# A nanobody against the helices and strand edge of prefoldin beta

How does a protein grip a surface that mixes greasy side chains, charged groups and an exposed stretch of backbone? Each calls for different chemistry, and all lie close together at this site on archaeal prefoldin subunit beta. Our binder is a nanobody. Every structure and binding effect here is inferred by computation rather than observed.

Target sequence: MSQELPQDIQQKIRNFQVLQQNLQSLNEQKYSLEAQLKEITTAKEFLEKAPGEAKIFKSIGGLMVESAKDKAMVDLKENEEIISTRVKKLDLTIEKTKAKFEEMKNDINSSLKNRMG

Starting nanobody: QVQLVESGGGLVQPGGSLRLSCAASRSLSYYSIVGWYRQAPGKERESVASHGGLGFTAYADSVKGRFTISRDNAKNTVYLQMNSLKPEDTAVYYCTTRRAGSDEISWGQGTQVTVSS

The two are predicted to dock like this:
């Protein structure tokens, strides 16, 4: 009565589903890193435009600690570089995963067409 | 355009405390730099406190140690806690916001704070 798909096609479908989950996870990681970059950009502009006489503070664990503007800028630029590099590497991984996703999708479709035809 | 509405002003005796609130009509993003200005009768409007990204804040010398700016992004609200109030703090207090990368500042209508015996 009912025919199950061949075992090789069933395994392809399971692998495809895992790949979908991995791609979603990678995109969520990228979104988080991009949000951090946006926060760094905002903080840099805030510090650059702060009046020279203004006292600058940083919240650390609920404590307000006076911060030297120049040191904060250096730290922000270093963090920006680190995070930007992570985004670039993540973009490469996402592109590879997307290519594999499309390849598997086409392979599954071809396998189904051949067996039904 | 974001709309800002201040509240919490009033009459208070010297040495007292007030907490100003500023409700934003739209979500405050990590691109938002928020602040408080004040204008006393016969004086120019001056920056009191501002909050940039990543926990950075800045204060005018006249209020440091007495005033604290904070923000609650979940409630789209900015606060100014004012302690040890002096008659010199009497002014109309304005909430402001600006997106990083823009020169356009959004202003509230102001709330009156009067410190008098």
């Amino acid at each position: 009565m009912s025919q199950e798909l061949p075992q090789d096609i069933q395994q392809k479908i399971r692998n495809f589903q895992v790949l979908q989950q991995n791609l979603q996870s990678l995109n969520e990681q990228k979104y988080s890193l991009e949000a951090q970059l946006k926060e760094i950009t905002t903080a840099k502009e805030f510090l650059e435009k702060a009046p020279g006489e203004a006292k600058i503070f940083k919240s650390i664990g609920g404590l307000m600690v006076e911060s030297a503007k120049d040191k904060a800028m250096v730290d922000l630029k270093e963090n920006e570089e680190i995070i930007s590099t992570r985004v670039k590497k993540l973009d490469l991984t996402i592109e590879k995963t997307k290519a594999k996703f499309e390849e598997m999708k086409n392979d599954i479709n071809s396998s189904l067409k051949n067996r039904m035809g | 355009q974001v709309q800002l509405v201040e509240s919490g002003g009033g009459l208070v005796q010297p040495g007292g405390s007030l907490r100003l609130s500023c409700a934003a009509s739209r979500s405050l993003s990590y691109y938002s730099i928020v602040g408080w200005y004040r204008q006393a009768p016969g004086k120019e409007r001056e920056s009191v406190a501002s909050h940039g990204g990543l926990g950075f804040t800045a204060y005018a010398d006249s209020v440091k140690g007495r005033f604290t700016i904070s923000r609650d992004n979940a409630k789209n609200t900015v606060y100014l806690q004012m302690n040890s109030l002096k008659p010199e703090d009497t002014a109309v207090y304005y909430c402001t916001t600006r997106r990083a990368g823009s020169d356009e500042i959004s202003w509230g209508q102001g709330t009156q704070v009067t410190v008098s015996s």

Numbering runs sequentially along each chain, with no antibody scheme. At the start, the binder's CDR2 pairs backbone to backbone with target K55, F57 and S59 and rests against the neighboring helices. CDR1 and CDR3 meet the helix bearing target T42. We compare each variant with the parent, meaning the best design so far.

## Along the target helix

How does the G52K variant bind compared with the parent? It is predicted to bind far more weakly. Binder G52 only grazes target F46, and with lysine there, no reliable binding arrangement emerges. A long, charged side chain may have no room so near the helix.

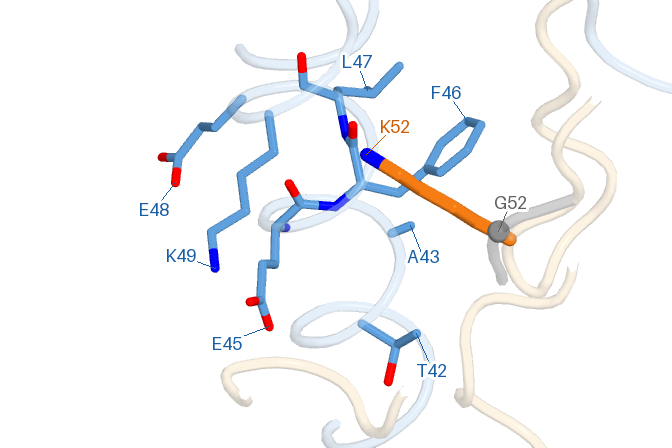
G52K is overlaid on the parent's pose near target A43, F46 and L47, with the old residue gray, the new one orange and the target blue. These views use one predicted model apiece and draw its polar contacts as dashes; the text counts only contacts that most of the models share.

What is the expected effect of the smaller, neutral substitution G52T? It is expected to diminish binding greatly. The light touch on target F46 again gives way to an uncertain pose, which suggests that charge alone is not the trouble.

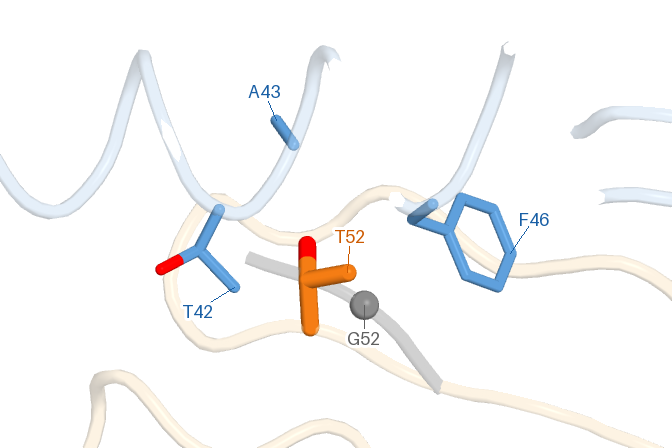
G52T is shown with target T42, A43 and F46.

How would G101P, in CDR3, change the interaction? It would weaken it, the model predicts. The backbone of binder G101 hydrogen-bonds to target E45, whereas the variant cannot be placed with confidence. Proline lacks an amide hydrogen and stiffens a loop, and either could matter.

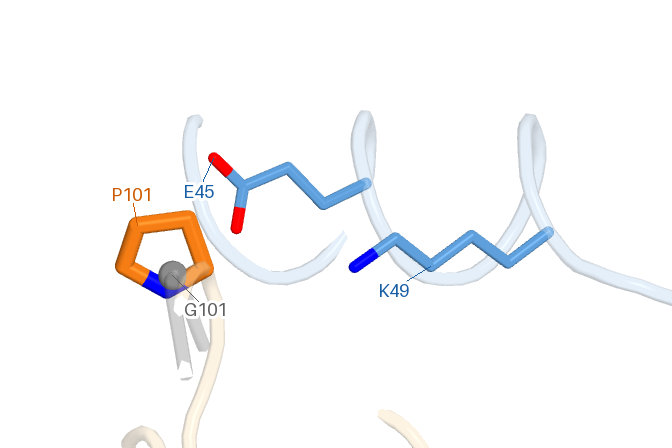
G101P is shown with target E45 and K49.

## The strand edge and the charged flank

What does T57Y, in CDR2, mean for target engagement? The prediction is stronger engagement. Tyrosine keeps threonine's backbone bond to target F57 and adds packing against target M64, whose flexible, nonpolar side chain plausibly suits a ring. Elsewhere, CDR1 contacts shift and binder D61 meets target K55. This variant becomes the parent.

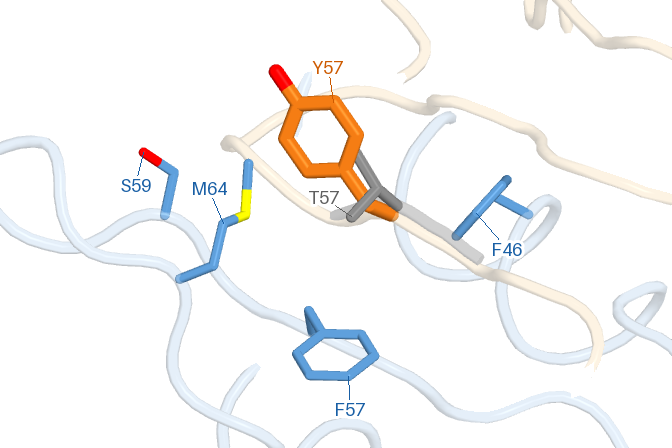
T57Y is shown with target F57, S59 and M64.

Does R98V, in CDR3, reduce affinity? No, predicted affinity seems about steady. Binder R98 lies against target K49, positive beside positive, while valine only brushes it. Any relief from repulsion may be offset by lost packing, including that of binder A100 on target T42. We keep arginine.

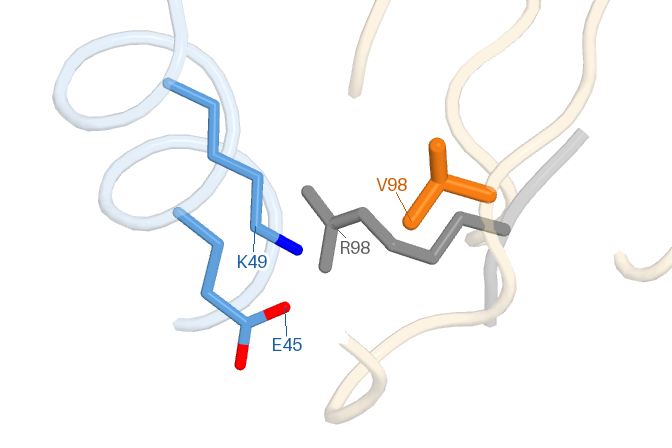
R98V is shown with target E45 and K49.

## CDR2 between helix and strand

How does a variant with both S50G and F56Y bind? It is predicted to bind more tightly than the parent. Glycine gives up most of serine's contact with target F46. Tyrosine keeps phenylalanine's largely nonpolar surroundings: target A43, F46, L47, K58, A72 and L76. These contacts do not explain the gain, and neither substitution can take the credit alone. Both are carried forward.

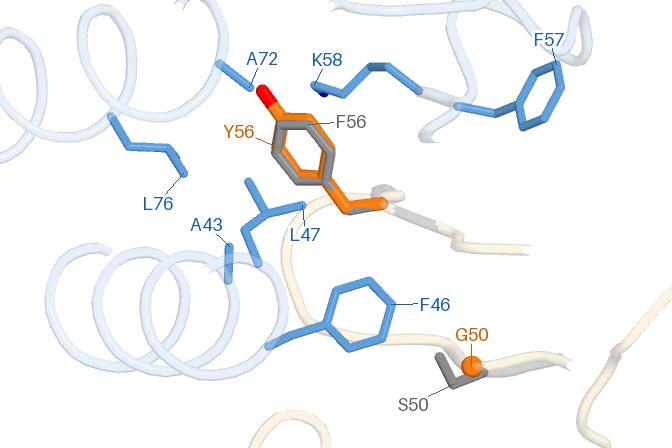
S50G and F56Y are shown with target F46, L47, K58 and L76.

What should we expect from G50V with Y59W? The pair is expected to diminish binding sharply. Valine presses on target F46, which glycine hardly reaches. Tryptophan retains tyrosine's contacts with target K55 and F57 and adds M64. However, binder Y56 loses target L47, so the added bulk may disturb how the loop sits.

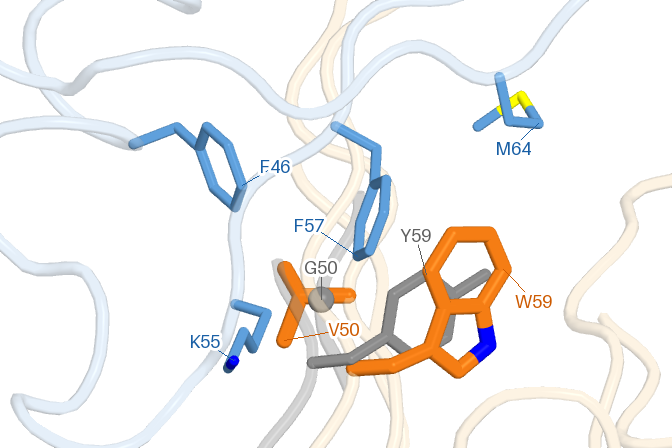
G50V and Y59W are shown with target F46, K55, F57 and M64.

How would Y59Q alter the interaction? It would weaken it, by computation. Glutamine preserves the backbone bond to target K55 and still touches target F57, but a flexible amide probably matches that ring less well than tyrosine does. Binder L54 also loses its hydrogen bond to target K58.

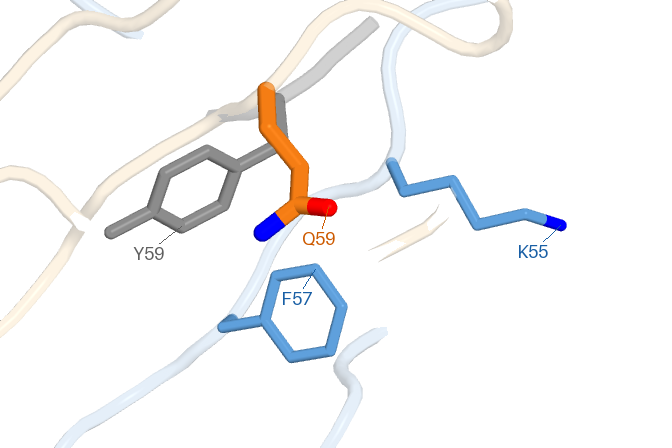
Y59Q is shown with target K55 and F57.

What follows for engagement from G53D with G55R? The model points to weaker engagement. Aspartate settles against target T42, where glycine skims target E39, T42 and A43. Arginine keeps the backbone bond to target S59 and leans on that residue too. An acid near target E39, or the loss of glycine's flexibility, could be responsible.

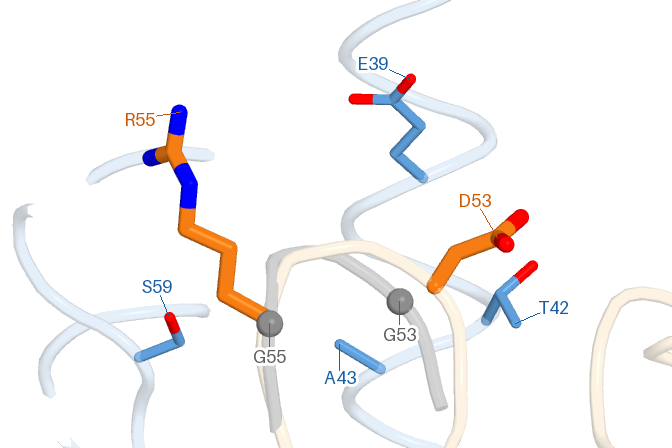
G53D and G55R are shown with target E39, T42, A43 and S59.

## The CDR2 turn against the helices

Do H51Y and L54W together reduce affinity? No, computed affinity increases. Binder position 51 remains in only glancing contact. At 54, leucine touches target E39, I40 and A43; tryptophan leaves A43 but also reaches target Q36, L76, N79 and I83. It keeps the backbone hydrogen bond to target K58 and adds one to E39.

Nearby, binder G52 gains a backbone bond to target A43, and binder Y56 hydrogen-bonds to target D75. A broad ring bridging both helices is an attractive explanation, although the substitutions are not tested separately. Both enter the parent.

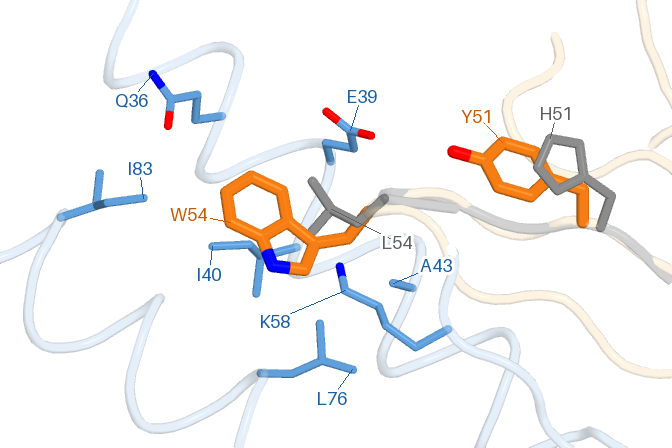
H51Y and L54W are shown with target Q36, E39, I40, L76 and I83.

How does the variant with G52R and G53R bind? It is predicted to bind much more weakly than the parent. Binder G52 bonds to the backbone of target A43, with binder G53 lying lightly alongside. Two arginines yield no dependable pose, perhaps because they prevent that close approach.

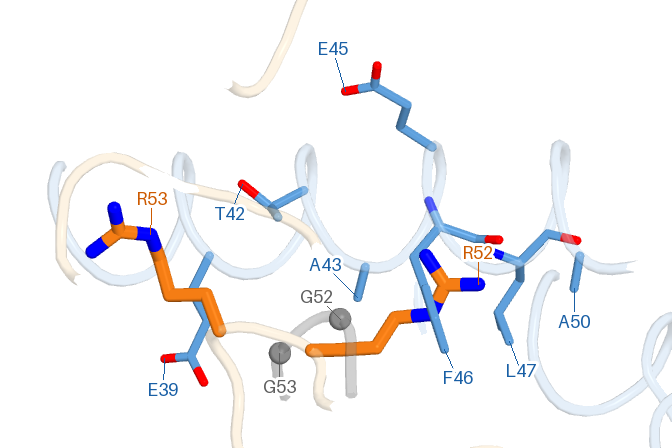
G52R and G53R are overlaid on the parent's pose near target E39, A43 and F46.

What effect is expected from Y51T with G52A? They are expected to diminish binding. Threonine loses tyrosine's faint contact with target E39, and alanine trades the backbone bond to target A43 for contact with F46. The hydrogen bonds to target E39 and D75 also disappear. Even a methyl group may crowd position 52, though threonine could share the blame.

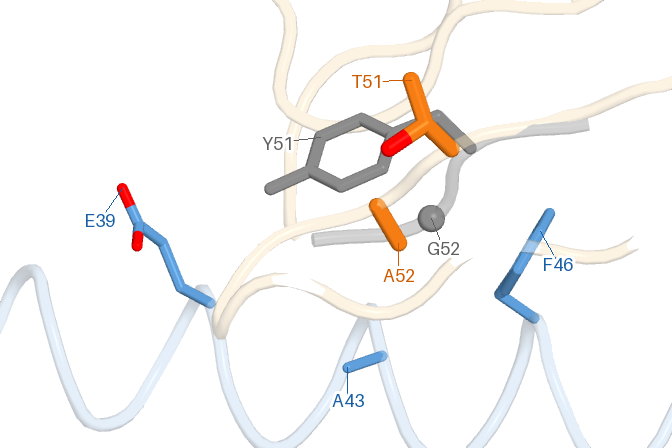
Y51T and G52A are shown with target E39, A43 and F46.

How would G52L alone change the interaction? In the model, it would weaken it severely. Leucine lodges against target F46, the bond to target A43 vanishes, and the pose shifts. Binder W54 loses target Q36, and binder Y56 loses target L47. A side chain here seems to act as a wedge, whatever its chemistry.

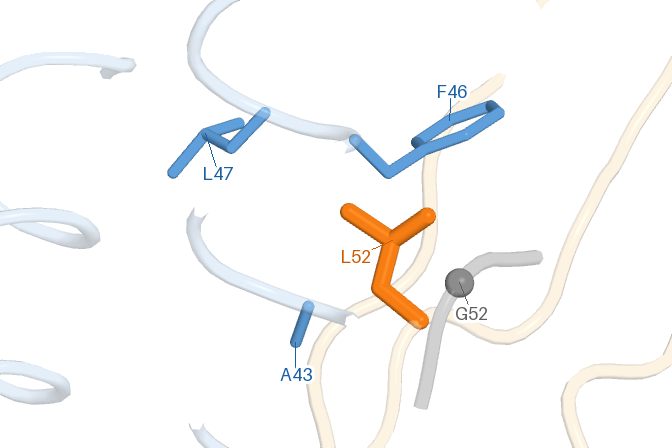
G52L is shown with target A43, F46 and L47.

## The paired strand and its neighbors

What do Y57N and R98G mean for engagement? Far weaker engagement is predicted. Asparagine keeps the backbone bond to target F57 but loses tyrosine's contact with M64. Glycine removes the like charge beside target K49, yet the salt bridge from binder D103 to that lysine also goes. Either loss could contribute.

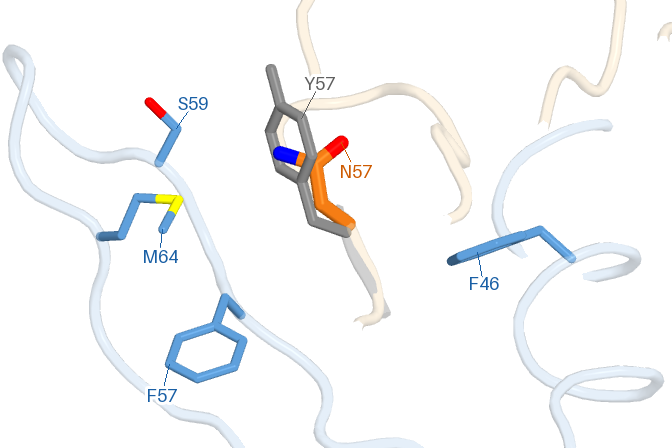
Y57N is shown with target F57, S59 and M64.

Does A58Y lower affinity? Yes, modelled affinity decreases. Alanine already touches target F46, and tyrosine extends to target A54 as well. Binder Y30 gains helix contacts while binder K64 loses target K55. The contacts offer no clear reason for the decline.

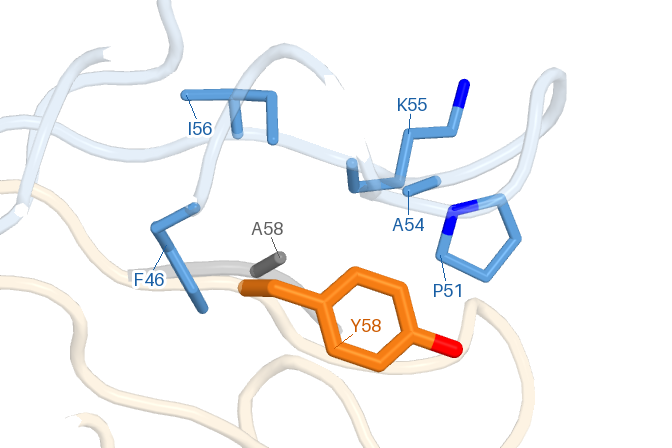
A58Y is shown with target F46, A54 and K55.

How does G50L with S102P compare with the parent? This variant is predicted to bind more weakly. Leucine bears on target F46 where glycine leaves space, and binder Y56 loses target L47, as in the variant containing G50V. In CDR3, proline gives up serine's slight contacts with target E45 and K49. Crowding at 50 is plausible, but proline's effect cannot be separated from it.

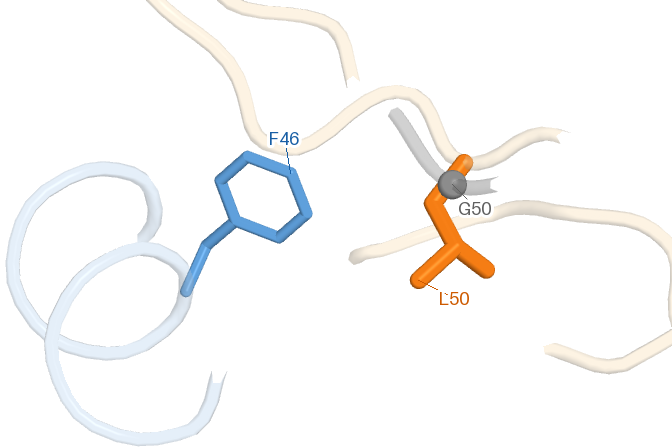
G50L is shown with target F46.

What is the expected effect of Y57D? It is expected to diminish binding greatly. Tyrosine pairs with the backbone of target F57 and covers M64, while aspartate leaves the complex without a trustworthy pose. A short, charged side chain probably suits this nonpolar patch poorly.

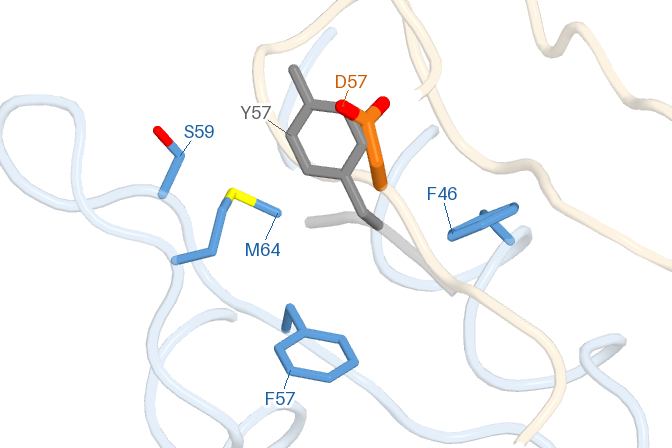
Y57D is overlaid on the parent's pose near target F57, S59 and M64.

How would S32Q with Y56R change the interaction? The computation says they would weaken it drastically, and it finds no convincing pose. Binder S32, in CDR1, scarcely meets target T42, whereas binder Y56 nestles among target L47, K58, A72 and L76 and bonds to D75. A positive charge in that pocket looks costly, though glutamine may also contribute.

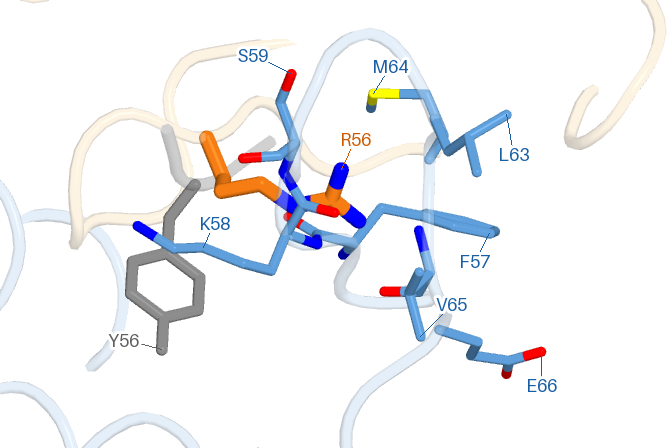
Y56R is overlaid on the parent's pose near target F57, K58 and M64.

## The whole interface

The best design carries S50G, H51Y, L54W, F56Y and T57Y, and is predicted to bind far better than the starting nanobody.

Final sequence: QVQLVESGGGLVQPGGSLRLSCAASRSLSYYSIVGWYRQAPGKERESVAGYGGWGYYAYADSVKGRFTISRDNAKNTVYLQMNSLKPEDTAVYYCTTRRAGSDEISWGQGTQVTVSS

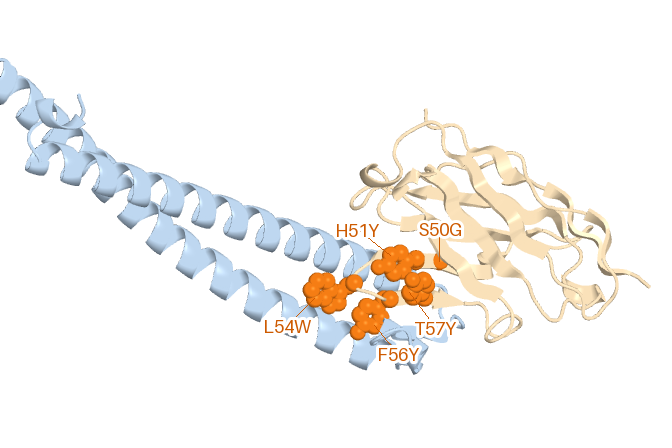
The final complex is shown with the target pale blue, the binder pale orange and the substituted side chains as orange spheres.

So what does this target want? The predictions favor a CDR2 that pairs with the target strand through the backbones of binder positions 55, 57 and 59. Around that pairing they favor aromatic side chains: W54 spanning the helices, Y56 in the pocket beside target L47, Y57 on target M64 and Y59 on target F57.

They also favor small residues where the binder approaches the helix. The clearest case is G52, followed by A58 and G101, while the evidence for glycine at 50, 53 and 55 comes only from paired substitutions. On the flank, binder D103 keeps a salt bridge to target K49, and position 98 tolerates valine.

The predictions argue against any side chain at binder position 52, proline at 101, and trading the rings at 56, 57 or 59 for charged or amide groups. Extra bulk against target F46 adds contact, yet repeatedly accompanies weaker predicted binding.